The target was cytosine deaminase, with this sequence: MDQEQARAWLATAVAEARAGHAEGGIPIGAALYGPDGGLLGRGRNRRVQDDDPSAHAETAAFRAAGRQRSYRGTTMVTTLSPCWYCSGLVRQFGISRVVIGEAVTFRGGHDWLAGHGVEIVLLEDPECVELMRSFIENDPALWNEDIGE

The starting design was a 92-residue minibinder: MTEDEREIERKLRFFERQARRIRRELREEERRNGGSSDSPLAKRAARRIRGYLAIIIMYILIAYEGNREAAREAIRAVLAEAADILERYFFN

Predicted complex (target, then binder):
């Protein structure tokens, strides 16, 4: 995958993260792209907004994409390494690639995904790191609830 | 105990804490409001427990991949933990 393309797609997820934070939520965003590079869906963490601990950015993007005949060749783009729950979603439906903004503030299931043939593109994007670092500093209890700690 | 087994135990304890918190909040609301189980708070509590169930069940399936009996027993346990919340506030 071209680094410029990956970074352009990450920008869509970052926009979701920032919009979610402005709503009072956790600043995590995601987008799902088709094999032809078309945007299928985008979304943000909504556990606060919807009072639903399973409302993660990846699940929101997945639902926004609607029913797909196949997820083979699709790419999930997320600002933060996907937790084990969302990593299960990726593997269950055969999403082929995950582009990750950062895994510094949180390491989820992307190594497990790589071990099962999912392509992992870890960008180590400073904006994604700063969004999460600032959030965790300001509300560590909410963050711990989201990661099951 | 392996690292994966320690991790799943931590997540199971977290789930139990959340179920206990939801139960406590529902009991407090019932005392204030005369025991109605058809309140907006009860519906939000059900949504919260369903969200936590979705997360923990997926984690169990991942953590116990290749050990169907362990996964089945763990799933049964978490469903039993949530059953009274769901029955009290959705099915009655």
């Amino acid at each position: 995958m071209d680094q410029e393309q990956a970074r352009a797609w990450l920008a869509t997820a970052v926009a979701e993260a920032r919009a979610g934070h402005a709503e009072g939520g956790i600043p995590i965003g995601a987008a799902l792209y088709g094999p032809d590079g078309g945007l299928l869906g985008r979304g943000r963490n909504r556990r606060v907004q919807d009072d639903d601990p399973s409302a993660h950015a990846e699940t929101a993007a997945f639902r926004a994409a609607g029913r797909q005949r196949s997820y083979r060749g699709t790419t999930m783009v997320t600002t933060l390494s996907p937790c084990w729950y969302c990593s299960g979603l990726v593997r269950q439906f055969g999403i082929s690639r995950v582009v990750i903004g950062e895994a510094v503030t949180f390491r989820g299931g992307h190594d497990w995904l790589a071990g099962h043939g999912v392509e992992i593109v870890l960008l180590e994007d400073p904006e994604c790191v700063e969004l999460m670092r600032s959030f965790i500093e300001n509300d560590p209890a909410l963050w711990n609830e989201d990661i099951g700690e | 105990m392996t690292e994966d087994e320690r991790e799943i135990e931590r997540k199971l304890r977290f789930f139990e804490r959340q179920a206990r918190r939801i139960r406590r909040e529902l009991r407090e609301e019932e005392r204030r409001n005369g025991g109605s189980s058809d309140s907006p708070l009860a519906k939000r509590a059900a949504r919260r427990i369903r969200g936590y169930l979705a997360i923990i069940i997926m984690y169990i399936l991942i953590a116990y991949e290749g050990n169907r009996e362990a996964a089945r027993e763990a799933i049964r346990a978490v469903l039993a933990e949530a059953a009274d919340i769901l029955e009290r506030y959705f099915f009655n």

All structures and outcomes here were computed, and none was measured in a laboratory.

The first variant put tyrosine in place of Ile55, a residue of the binder's second helix that rested against the target's Pro53, Ser54 and Tyr85. Predicted affinity fell relative to the starting design, which served as the parent sequence. The binder could no longer be placed reliably, perhaps because a rigid phenol ring needed more room than the site offered.

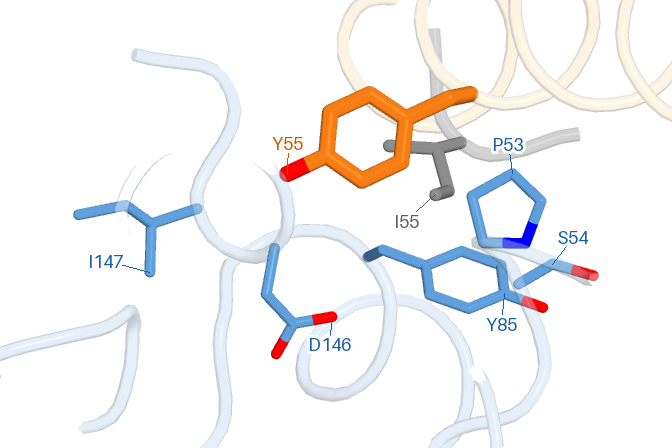
Tyrosine in place of Ile55, overlaid on the parent pose near target Pro53, Ser54 and Tyr85, with the old side chain gray, the new one orange and target residues blue. Here and below, any dashes link polar atoms that lie close in one sampled model; the text follows the consensus of the predictions, so the two can differ.

Tyrosine was also tried in place of Glu65, a binder loop residue that formed a salt bridge with the target's Arg91. The mutation was computed to be unfavorable. No dependable model of the complex emerged, and the likely cost was the negative charge that had complemented the arginine.

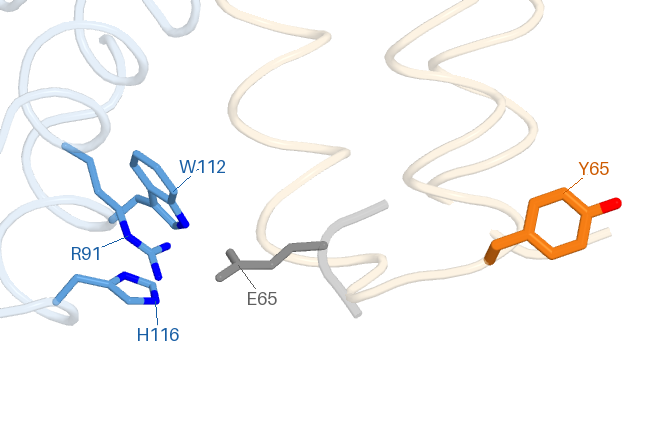
Tyrosine in place of Glu65, overlaid on the parent pose beside target Arg91, Trp112 and His116.

On the binder's first helix, methionine went in place of Phe14, whose ring lay against Glu145, Gly148 and Glu149 at the target's C terminus. The result was a predicted loss, with the binding geometry left uncertain. Glycine leaves the backbone exposed, and a flat ring may have covered that surface better than a flexible chain could.

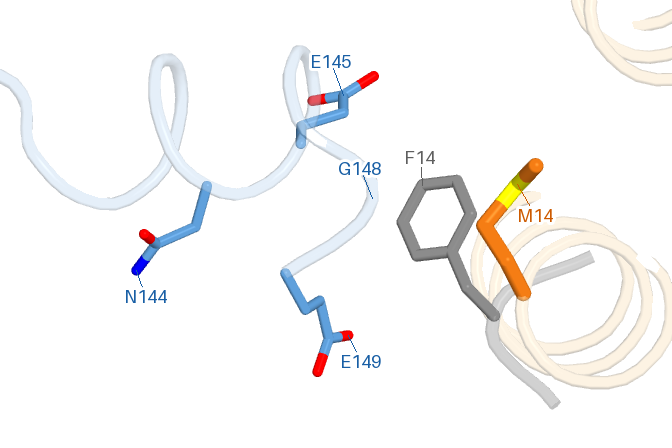
Methionine in place of Phe14, with target Asn144, Glu145, Gly148 and Glu149.

The next variant carried tryptophan in place of Glu65, the binder's charged partner for target Arg91. It was expected to be a weaker binder than the parent sequence, and its position on the target was unresolved. Aromatic rings can stack on arginine, but apparently neither tryptophan nor tyrosine made up for the salt bridge.

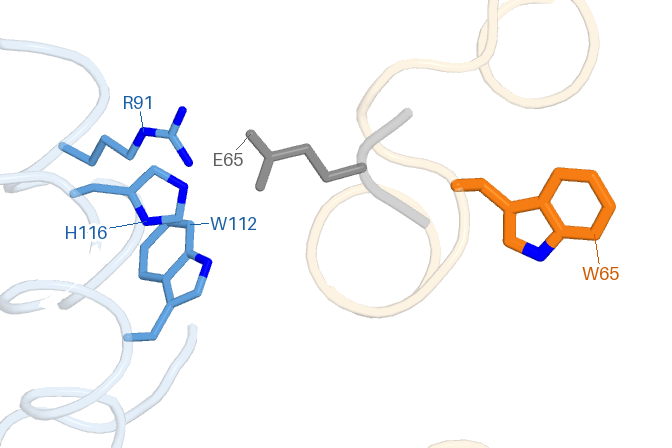
Tryptophan in place of Glu65, superimposed on the parent pose with target Arg91, Trp112 and His116.

Serine in place of Ile55 brought a small polar side chain to the binder position that met target Pro53, Ser54 and Tyr85. Predicted affinity dropped, and no trustworthy arrangement of the chains was found. Serine probably offered too little nonpolar surface to cover the proline and tyrosine rings.

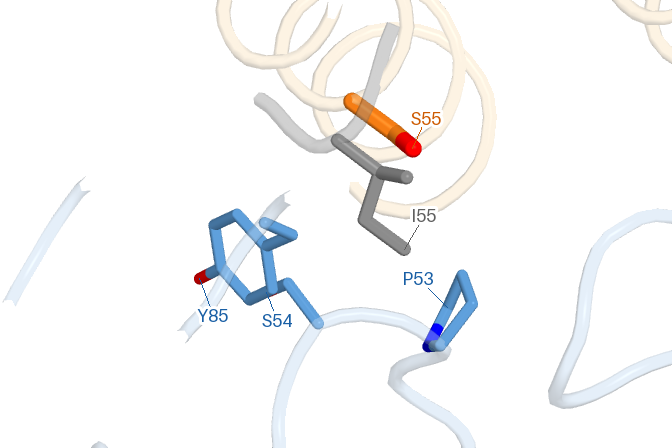
Serine in place of Ile55, laid onto the parent pose with target Pro53, Ser54 and Tyr85.

Another variant had histidine in place of Lys11. From the binder's first helix, this lysine donated a hydrogen bond to the backbone of target Ile147 and formed a salt bridge with target Glu149. The change was computed to be unfavorable, leaving the docking in doubt. Histidine is shorter and mostly uncharged at neutral pH, so it plausibly could not maintain both interactions.

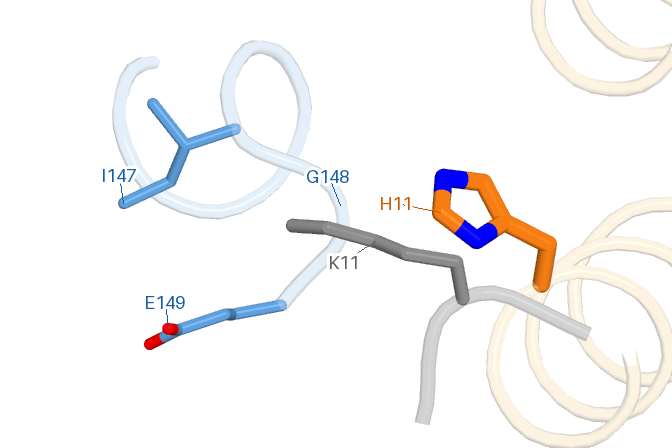
Histidine in place of Lys11, with target Ile147, Gly148 and Glu149.

Leucine was introduced in place of Ile8, a residue of the binder's first helix with no consistent target contact. Predicted affinity rose, and this variant became the parent sequence. Leu8 made no lasting contact either, but binder Asp4 now met target Trp84, and binder Lys11 lay against target Gly148. Leucine suits a helix better than beta-branched isoleucine and may have helped this one settle, although the contacts did not establish a cause.

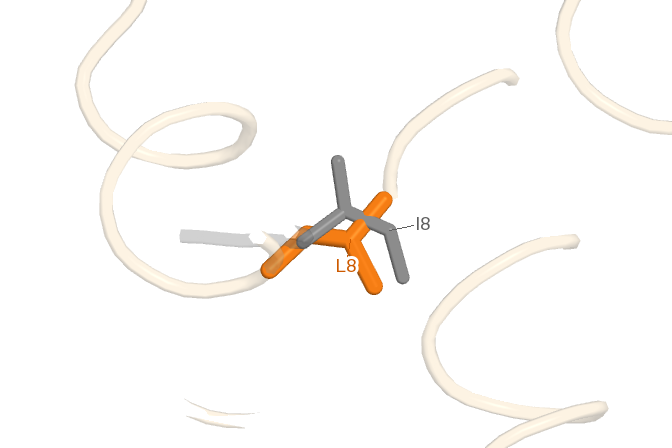
Leucine in place of Ile8, with no target residue near enough to draw.

With Leu8 carried forward, valine went in place of Ile55, shortening the binder side chain that touched target Pro53, Ser54 and Tyr85. A large predicted loss followed, and the complex could not be modelled with confidence. Valine keeps isoleucine's branching and lacks only one carbon. Together with the tyrosine and serine results, this suggested a site sensitive to exact size as well as hydrophobicity.

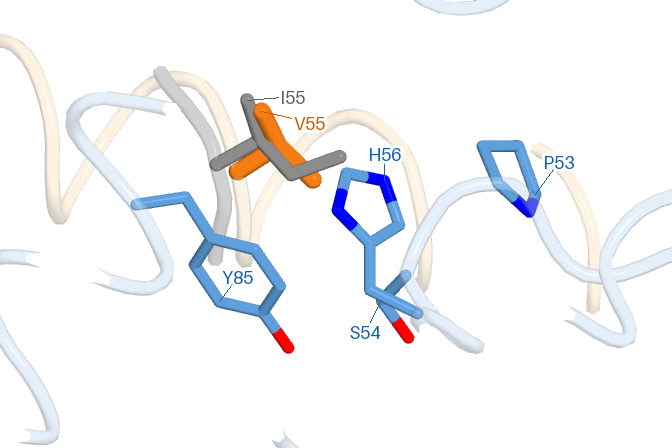
Valine in place of Ile55, with target Pro53, Ser54, His56 and Tyr85.

In the binder's second helix, lysine was tried in place of Tyr52, which hydrogen-bonded to the target's Arg47 and leaned on its Pro53. Predicted affinity fell sharply, with no settled binding mode. Lysine removed the ring against the proline and presumably brought a positive charge near the arginine, and either could have hurt.

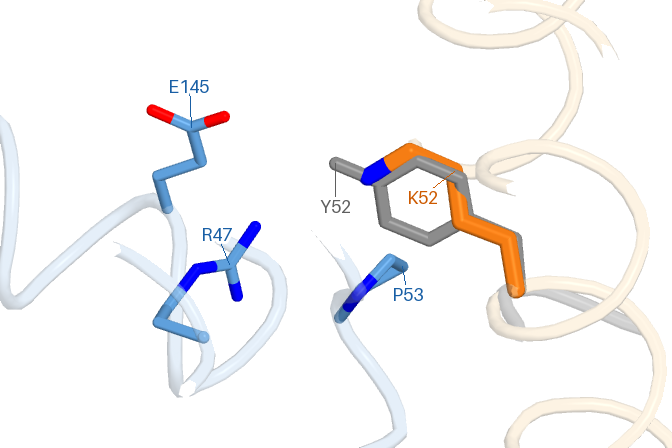
Lysine in place of Tyr52, overlaid on the parent pose with target Arg47, Pro53 and Glu145.

Tyrosine in place of Phe14 added a hydroxyl to the binder ring that covered target Glu145, Gly148 and Glu149. This was computed to be unfavorable. Tyr14 kept those contacts and gained a hydrogen bond to the backbone of Glu145. Elsewhere, however, binder Arg21 lost its salt bridge to target Glu145, binder Arg47 left target Asp52, and binder Glu65 lost a hydrogen bond to target Trp112. Accommodating the hydroxyl may have shifted the binder enough to cost more than the new bond returned.

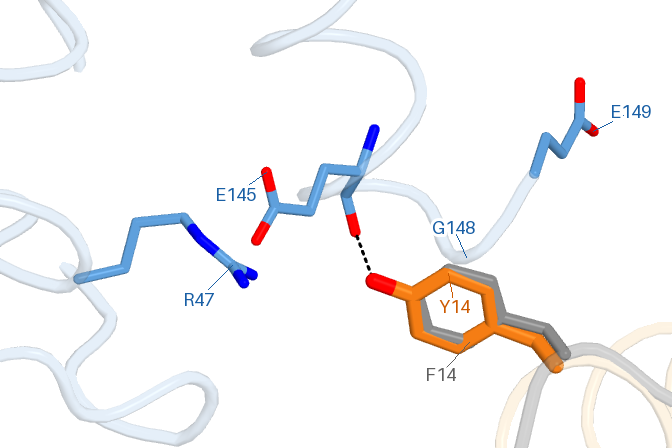
Tyrosine in place of Phe14, with target Arg47, Glu145, Gly148 and Glu149.

Methionine then went in place of Ile62, where the binder's second helix met the target's Trp84 and Trp112. The variant was expected to be a much weaker binder, and its placement was unreliable. Both side chains are hydrophobic, so the two tryptophans seemed to favor isoleucine's compact, branched shape over a longer, more mobile chain.

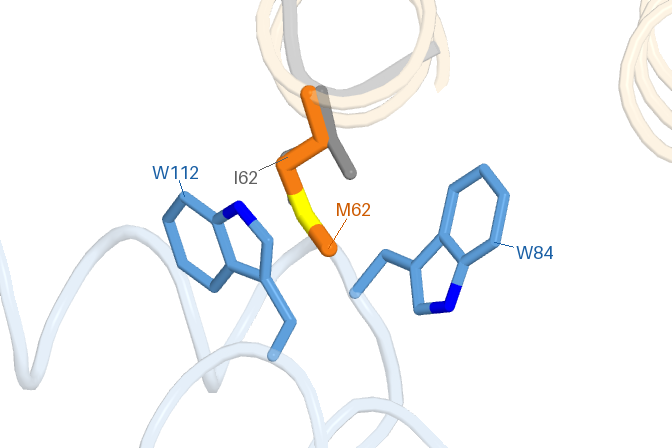
Methionine in place of Ile62, superimposed on the parent pose with target Trp84 and Trp112.

One helical turn away, glutamine was put in place of Met58, the binder residue lying against target Tyr85 and Gly88. The predicted loss was large, and no clear bound structure emerged. Glutamine has a similar length, but burying its amide without hydrogen-bond partners would probably have been costly.

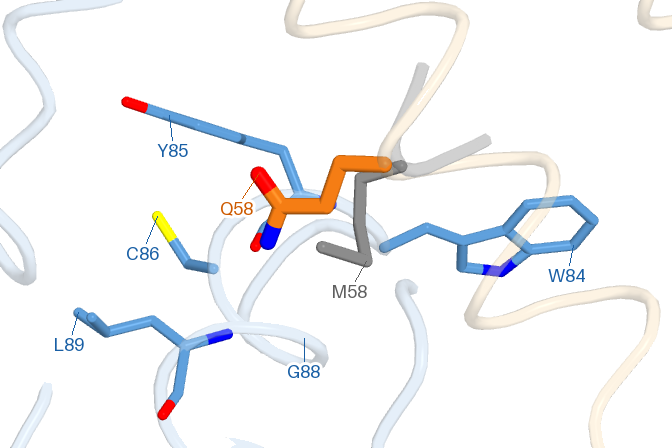
Glutamine in place of Met58, laid onto the parent pose with target Trp84, Tyr85, Gly88 and Leu89.

Leucine in place of Met58 offered a different nonpolar side chain to the same target residues, Tyr85 and Gly88. It was computed to be strongly unfavorable, with the binder's orientation uncertain. Since neither similar length nor hydrophobicity had sufficed, the site likely depended on methionine's combination of the two in a slender, unbranched chain.

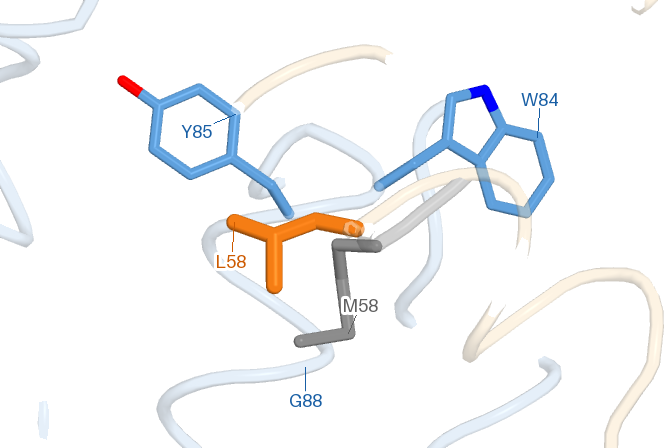
Leucine in place of Met58, with target Trp84, Tyr85 and Gly88.

Back on the binder's first helix, isoleucine was tried in place of Arg17, which in the starting design hydrogen-bonded to the backbone of target Glu149. Predicted affinity fell steeply, and the model was too uncertain to assign new contacts. Isoleucine's side chain cannot donate that bond, and losing a positive charge beside the target's acidic tail may have added to the cost.

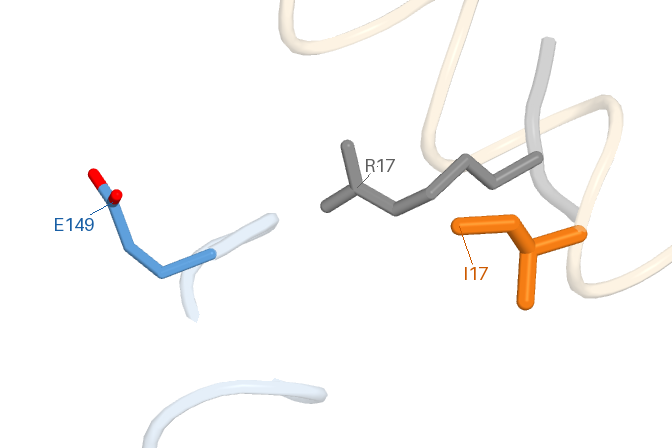
Isoleucine in place of Arg17, with target Glu149.

Valine in place of Phe14 set a small, branched side chain where the binder's ring had met target Glu145, Gly148 and Glu149. This gave a large predicted loss and no well-defined complex. Valine probably could not span that stretch. Alongside methionine and tyrosine, it pointed to a preference for a plain aromatic ring.

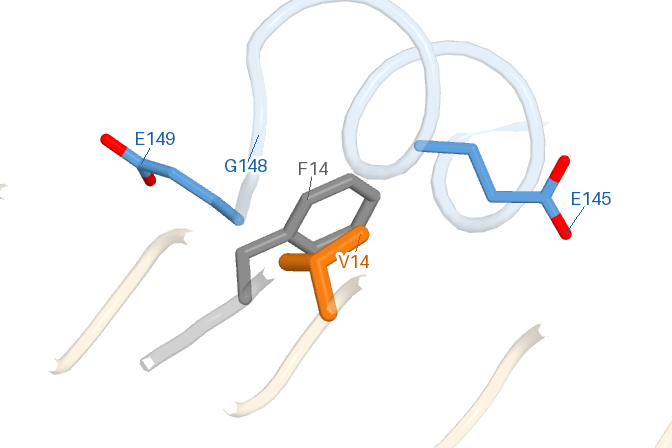
Valine in place of Phe14, with target Glu145, Gly148 and Glu149.

Methionine was introduced in place of Arg44, a residue of the binder's second helix that formed a salt bridge with target Asp51. The variant was expected to be a weaker binder. Met44 still touched Asp51, and binder Arg48 picked up a salt bridge to it, while binder Glu65 lost hydrogen bonds to target Trp112 and His116. The substitute charge pair apparently did not offset these losses.

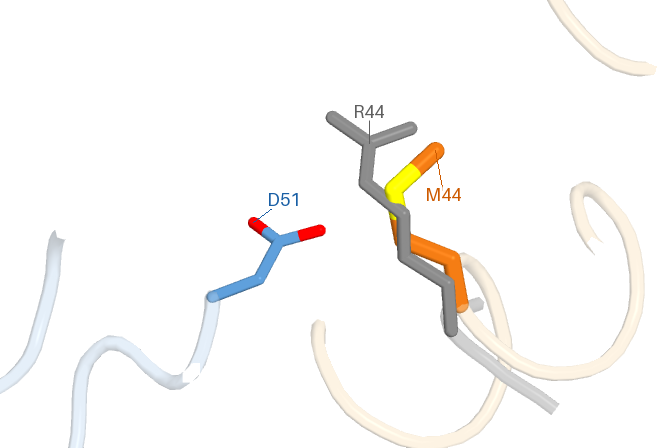
Methionine in place of Arg44, with target Asp51.

Further along that helix, histidine went in place of Tyr59, the binder ring resting on target Trp84. The mutation was computed to be highly unfavorable, and the binder found no convincing position. The smaller, more polar imidazole was probably a poor match for the broad face of the tryptophan.

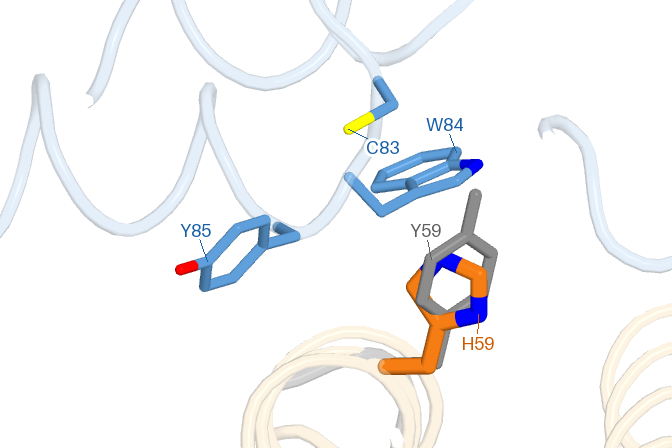
Histidine in place of Tyr59, with target Cys83, Trp84 and Tyr85.

Threonine was put in place of Ile22, a residue of the binder's first helix that made no persistent contact with the target. Predicted affinity rose greatly, and the mutation was kept. Thr22 did not engage the target steadily either, yet binder Leu8 now reached target Trp84, binder Phe15 met target Gly148, and binder Arg48 formed a salt bridge with target Asp51. A close approach of like charges, binder Glu7 and target Glu149, disappeared. So did the contact of binder Lys11 with target Gly148 and the salt bridge from binder Arg21 to target Glu145. The first helix may have settled into a better position, though the contacts did not show how threonine would cause that.

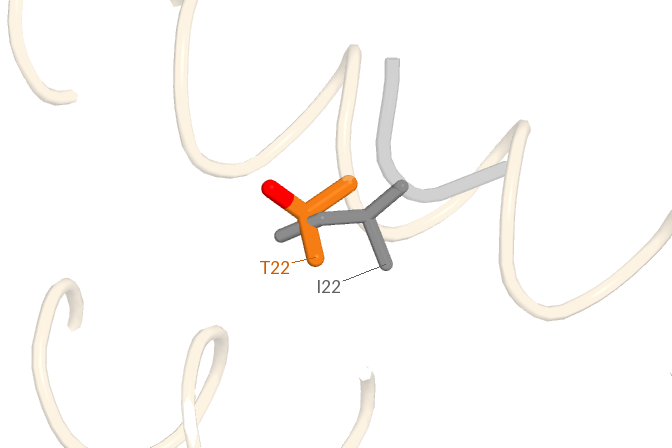
Threonine in place of Ile22, with no target residue near enough to draw.

The best design overall carried leucine in place of Ile8 and threonine in place of Ile22. It had a confidently modelled interface and was expected to be a much stronger binder than the starting design.

Its sequence was: MTEDERELERKLRFFERQARRTRRELREEERRNGGSSDSPLAKRAARRIRGYLAIIIMYILIAYEGNREAAREAIRAVLAEAADILERYFFN

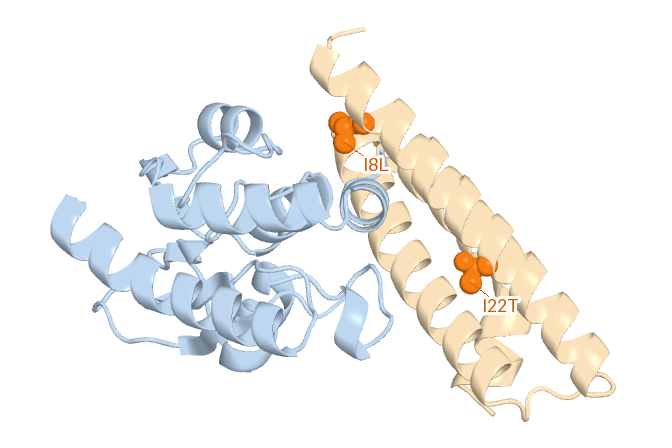
The whole final complex, with the target pale blue, the binder pale orange and the changed side chains, Leu8 and Thr22, as orange spheres.

The predictions favored a closely fitted, largely nonpolar face on the binder's second helix: Ile55 against target Pro53, Ser54 and Tyr85, unbranched Met58 against target Tyr85 and Gly88, aromatic Tyr59 on target Trp84, and branched Ile62 against target Trp84 and Trp112. Beside these, binder Tyr52 supplied a ring for target Pro53 and a hydrogen bond for target Arg47.

Around that core they favored complementary charges, with binder Arg44 and Arg48 facing target Asp51, binder Glu65 facing target Arg91, and binder Lys11 facing target Glu149. The target's tail was best served by a plain phenyl ring at binder position 14. Arginine was also preferred to isoleucine at binder position 17, although it held no steady contact in the final model.

Every mutation tried at a contacting position lowered predicted affinity, so the predictions argued against removing these charges or reshaping these side chains, even conservatively. Both predicted gains came from first-helix positions that had no steady target contact when they were mutated, which favored preserving the contact residues and varying their neighbors.